User: The target is a C-type lectin domain-containing protein from Baetidae, possibly just one domain: MIFKISLLLSFIILQASANEKVNIGGKEYFISTDELTWTKAADACHAMQMKMYAIESDEENTAVFDYLNTNGYDSIYLWTGGKELNDTATTDGIWTWVDLDLTFGFTDWASTRPNPFARHFCVYLSTWSWSNYWLDGDCGAPNKYICETY

The starting design is a 93-residue minibinder: NDDEAERYNDEDFDEAFEEIDEMMKEIEKYLDKTEDNDENRKLRKFLEEIRKAVQKVKNDDDYTPEHMEDFIDIVMEKLKELQKFAKELEREQ

Where do they meet?

Expert: The binder's second and third helices, and the loop between them, cover target Y77, W128, W130 and L135, with polar contacts to S75, R113, Y124, D138 and N143. All structures and outcomes here are computed, not measured.

User: In binder helix 3, I74 rests against target L135, while E77 grazes S111 and T112. Would I74L/E77T be preferred over the starting design?

Expert: Yes, it is predicted to bind better and becomes the parent for further substitutions. L74 reaches target W130 as well as L135, while T77 remains peripheral. Binder H67 gains a backbone hydrogen bond with target Y77, and binder D73 now touches and hydrogen-bonds to T112. Leucine may fit this hydrophobic patch better, though neither substitution is tested alone.

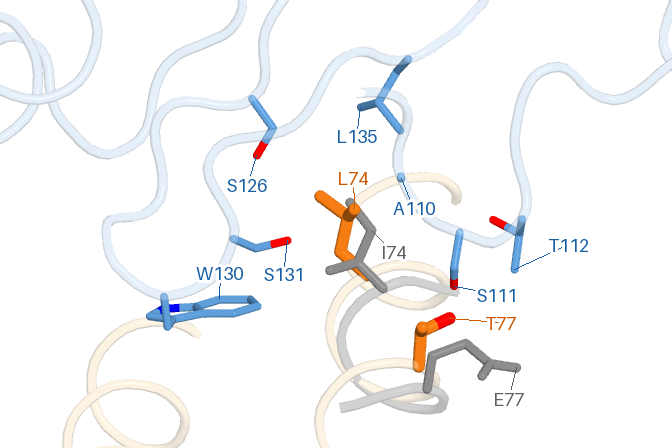
I74L/E77T near target S111, T112, W130 and L135, with old side chains gray, new ones orange and target residues blue. Throughout, dashed lines are the polar contacts of just the one model drawn; the description keeps to bonds found in a majority of the models.

User: Binder E4 has no lasting target contact, and E49 in helix 2 brushes target W130. Would E4P/E49Q leave binding unaffected?

Expert: Yes, predicted binding is essentially unchanged, so the parent stays. P4 remains off the interface, and Q49 only skims target S129 and W130.

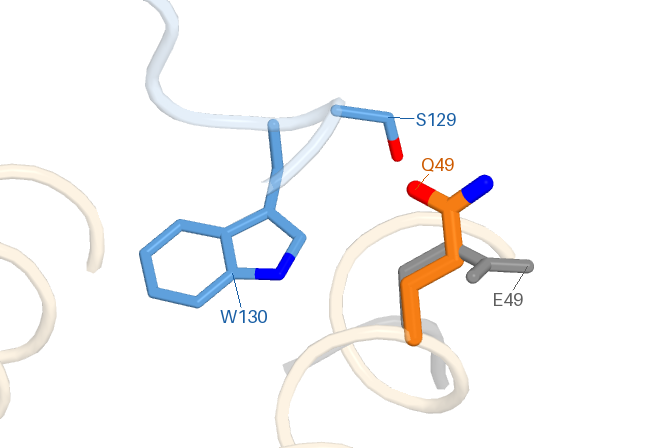
E49Q beside target S129 and W130.

User: Binder D38, in helix 2, lies outside the interface. Where does D38K/E49Q land relative to the parent?

Expert: On par in the predictions, and it is not kept. K38 finds no partner and Q49 stays marginal, so these charges probably matter little.

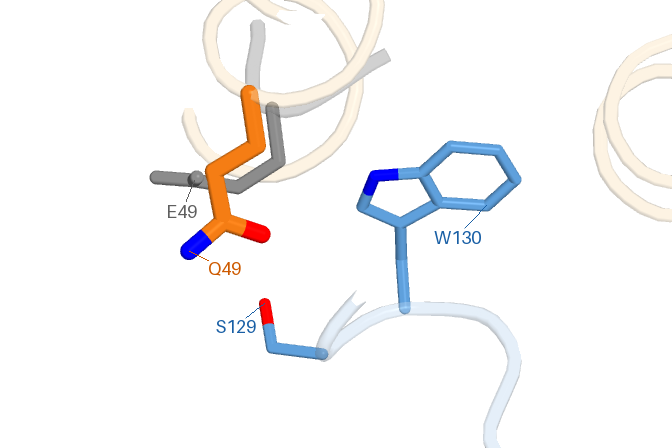
E49Q with target S129 and W130.

User: In binder helix 3, E66 hydrogen-bonds to the target's D138 backbone, and V75 touches W130. Would E66Q/V75A be preferred?

Expert: Yes, modelled binding improves, making this the new parent. Q66 keeps the hydrogen bond and settles against target Y124 and G137, while A75 still touches W130. Removing a negative charge beside D138 plausibly helps, but the substitutions' effects cannot be separated.

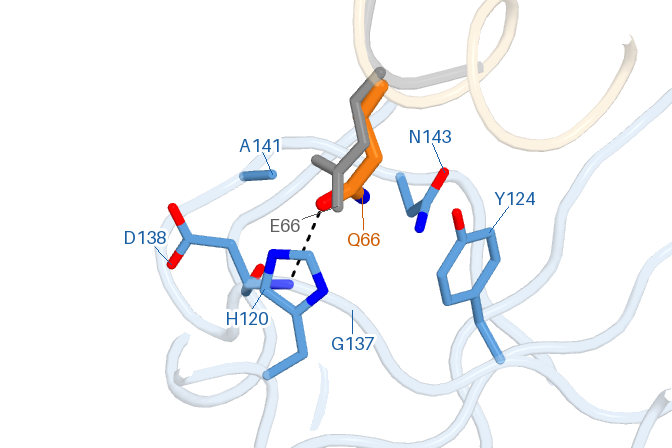
E66Q among target Y124, G137 and D138.

User: Binder D3 sits in a loop off the interface, and E49 grazes target S129 and W130. Is binding unaffected by D3A/E49Q?

Expert: Essentially, according to the prediction, so the parent stands. A3 makes no steady contact, and Q49 skims the same residues.

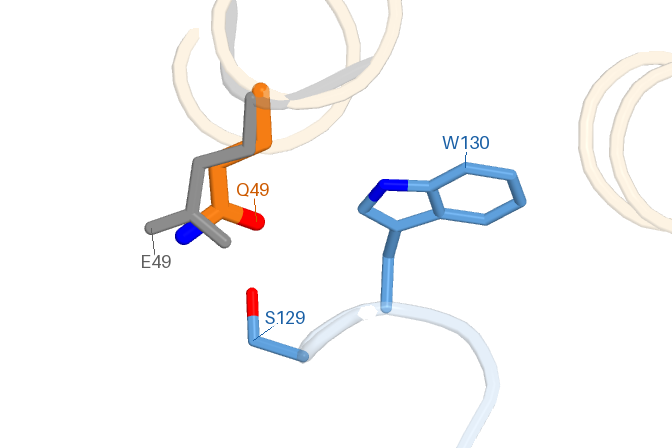
E49Q next to target S129 and W130.

User: Binder A53, in helix 2, lies against target W128 and W130, while binder T77 brushes S111 and T112. Where does A53D/T77D land?

Expert: Its computed binding is level with the parent, which stays. D53 keeps touching target W128 and hydrogen-bonds to W130, and D77 bonds to S111, but binder D73 loses its packing against T112. The new bonds may merely repay the cost of drawing charges out of water.

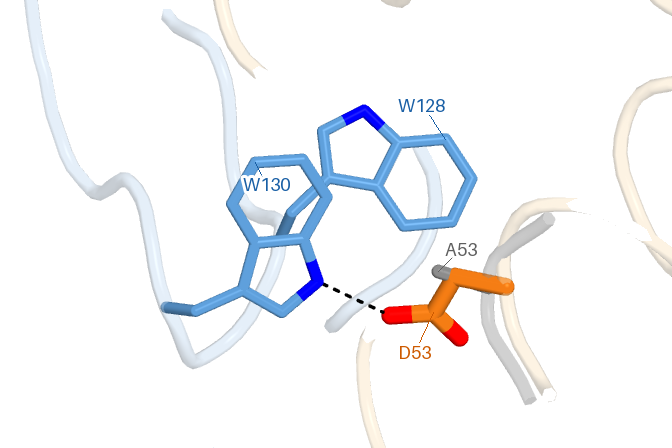
A53D beside target W128 and W130.

User: Binder I50, in helix 2, touches target W130. D73, in helix 3, meets target T112 through packing and a hydrogen bond, and salt-bridges R113. Would I50V/D73E be preferred?

Expert: No, neither it nor the parent is predicted to bind better, so the parent remains. V50 still touches target W130, although binder A75 no longer does. E73 loses the packing but preserves the polar links, which may be what matters there.

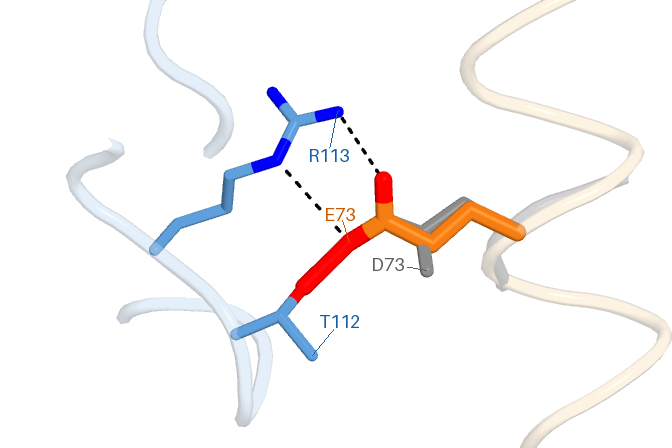
D73E with target T112 and R113.

User: Would A53D/D73E, changing those same contacts with the target's tryptophans, T112 and R113, leave binding unaffected?

Expert: Yes, expected binding is about the same, and the parent is retained. D53 again hydrogen-bonds to target W130 and E73 keeps the polar links, while binder Q66 slips off Y124. Both positions seem tolerant of these acids.

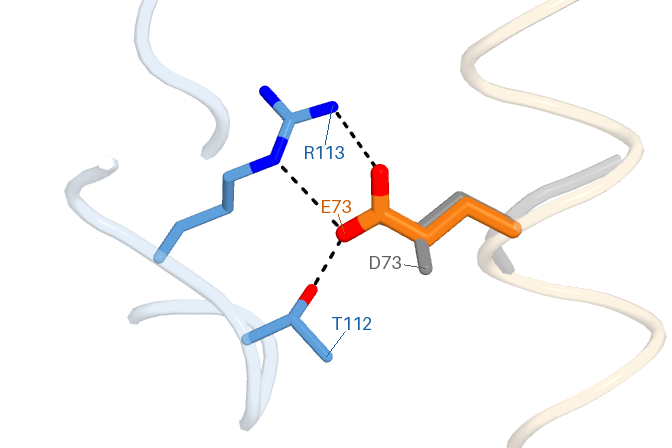
D73E facing target T112 and R113.

User: Binder N1 has no stable contact, whereas I50 meets target W130. Where does N1G/I50V fall?

Expert: Alongside the parent in predicted binding, without replacing it. V50 holds target W130 and binder A75 again loses it, suggesting that A75's contact is dispensable.

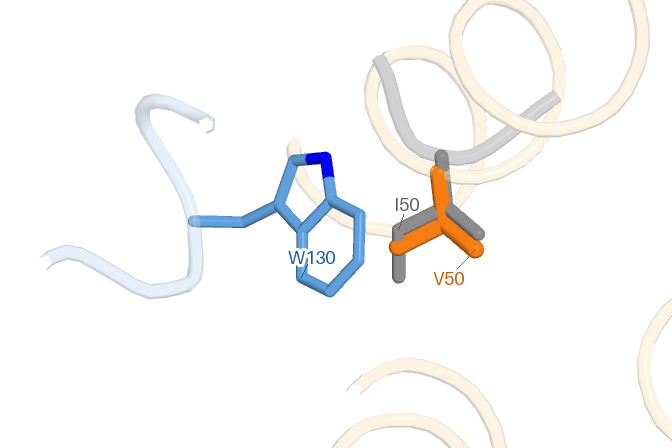
I50V beside target W130.

User: Binder F71, in helix 3, lies against target W128 and W130, while E4 is off the interface. Would E4K/F71Y be preferred?

Expert: No, the parent is predicted to bind far better. Y71 still touches both tryptophans, but binder A53 loses target W130. Since K4 makes no steady contact, a poorly accommodated tyrosine hydroxyl is the likelier cause, though the contacts hardly explain so large a drop.

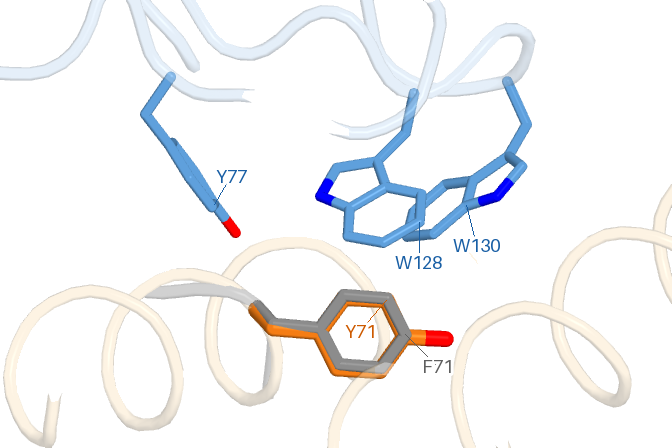
F71Y among target Y77, W128 and W130.

User: Next to F71 and its tryptophan partners, binder L74 contacts target W130, S131 and L135. Would F71L/L74N leave binding unaffected?

Expert: No, predicted binding drops. L71 still reaches both tryptophans, but N74 trades its packing for a hydrogen bond to target S131. Reduced hydrophobic coverage, from either substitution, is a likely reason.

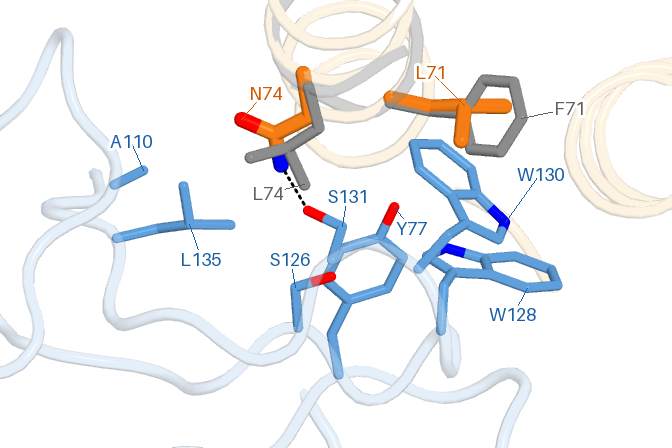
F71L/L74N near target W128, W130, S131 and L135.

User: Binder R44, in helix 2, is outside the interface. Q66 touches target Y124 and G137 and bonds to D138's backbone. Where does R44Q/Q66M land?

Expert: On par, as modelled, so the parent stays. M66 gives up the hydrogen bond but lies across target W79, Y124, G137, D138 and A141. Broader packing may compensate.

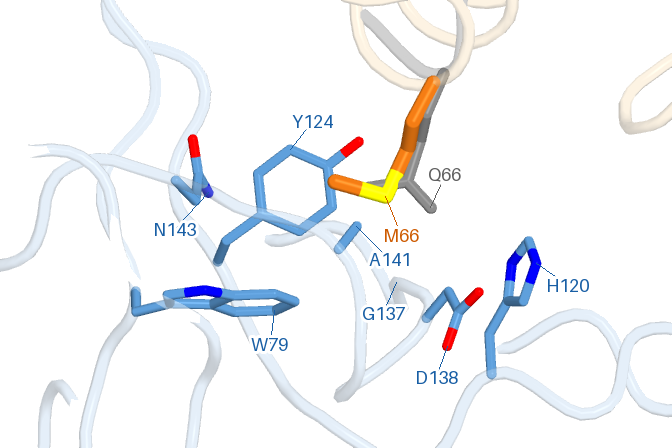
Q66M among target W79, Y124, G137, D138 and A141.

User: Binder loop residue Y63 hydrogen-bonds to the target's S75 backbone and leans on Y77 and W128. Would Y63I/D73E, also changing target R113's partner, be preferred?

Expert: No, predicted binding is similar, and the parent is kept. I63 has no steady contact, while E73 preserves D73's interactions. Binder K56 gains a hydrogen bond to target S75, and binder D70 meets target Y77, perhaps offsetting the lost ring.

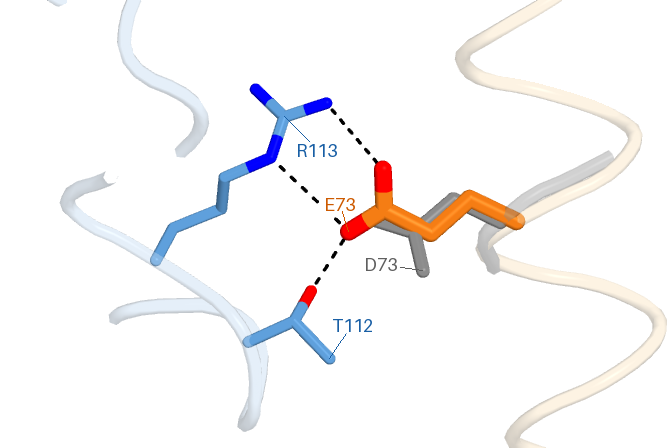
D73E near target T112 and R113.

User: Y63R/Q66Y changes the binder residues bonded to the target's S75 and D138 backbones. Is binding unaffected?

Expert: No, computed binding falls sharply. R63 keeps the S75 bond without the aromatic packing, and binder K56 also bonds to S75. Y66 shifts to target A141 and the P142 backbone. Because the Y63I design tolerates losing the ring, the cause may be the added positive charge or Y66 leaving the D138 site.

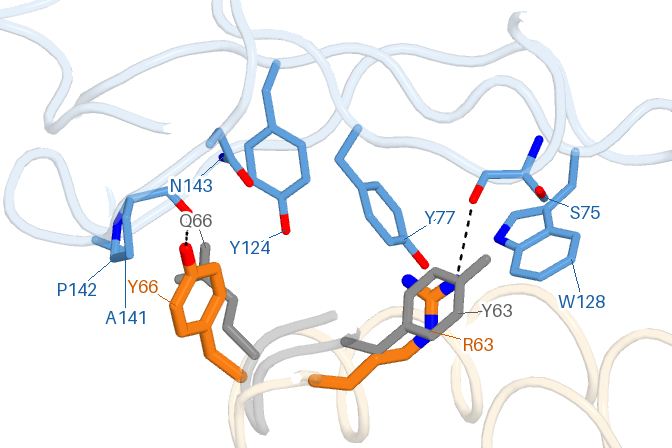
Y63R/Q66Y near target S75, Y77, W128, A141 and P142.

User: Where does Y63S/L74S land, given that binder Y63 covers target Y77 and W128, and L74 covers W130, S131 and L135?

Expert: Far below the parent in predicted binding. S63 disengages, and S74 offers only a hydrogen bond to target W130. Binder K56 gains its S75 bond, but binder D73 and A75 lose target T112 and W130, respectively. As with L74N, lost leucine packing is a suspect, although Y63S may contribute.

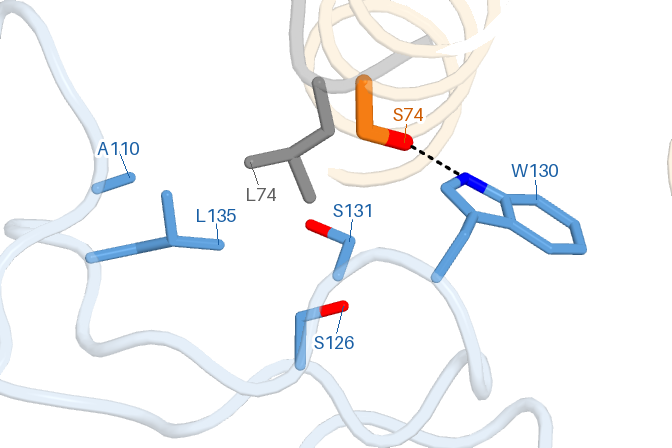
L74S beside target W130, S131 and L135.

User: Binder H67, in helix 3, touches target Y77, shares a backbone hydrogen bond with it, and bonds to N143. N1 has no steady partner. Would N1Y/H67Y be preferred?

Expert: No, the parent is expected to bind better. Y1 stays unengaged. Y67 still touches target Y77 but loses N143 and bonds to the S75 backbone, while binder Y63 loses its contacts. The larger ring probably displaces Y63, and new contacts from binder D70 and F71 to target Y77 apparently cannot offset the combined losses.

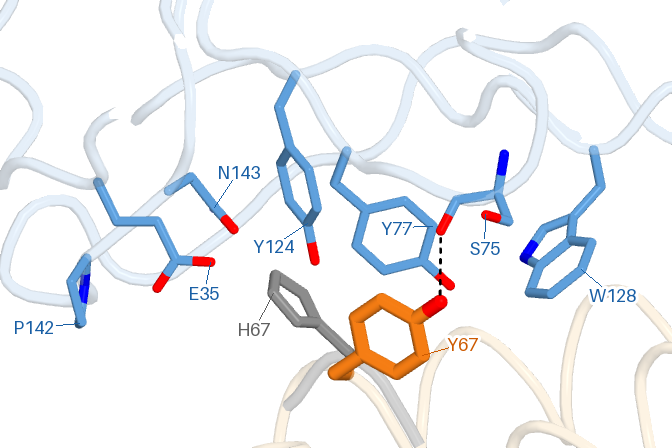
H67Y among target S75, Y77, W128 and N143.

User: Which design is best overall, and what does this target want?

Expert: E66Q/I74L/V75A/E77T has a confidently modelled interface and is predicted to bind far better than the start: NDDEAERYNDEDFDEAFEEIDEMMKEIEKYLDKTEDNDENRKLRKFLEEIRKAVQKVKNDDDYTPQHMEDFIDLAMTKLKELQKFAKELEREQ

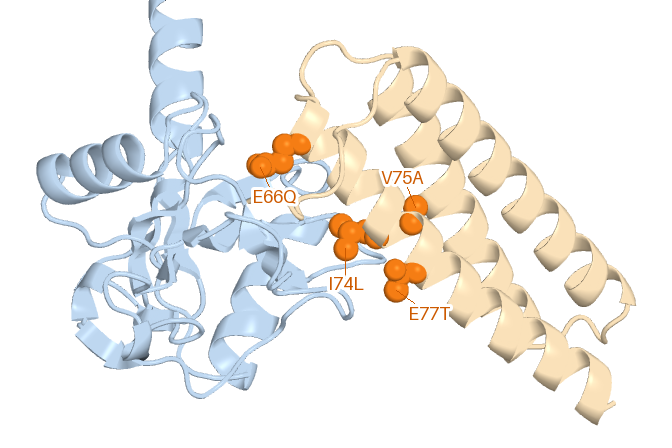
The final complex, with the target pale blue, the binder pale orange and substituted side chains as orange spheres.

The predictions favor hydrophobic coverage of target W128, W130 and L135, centered on binder F71 and L74 and surrounded by F46, I50, A53, V57, A75 and K78. Alongside, they favor binder H67 against target Y77 and N143, acids at binder 70 and 73 facing R113, and uncharged glutamine or methionine at binder 66 near D138.

The binder appears to tolerate valine at 50, aspartate at 53 and isoleucine at 63, while the peripheral substitutions show no clear benefit. The predictions argue against designs with tyrosine at 71 or 67, small polar residues at 74, or Y63R/Q66Y, although each warning rests on paired substitutions.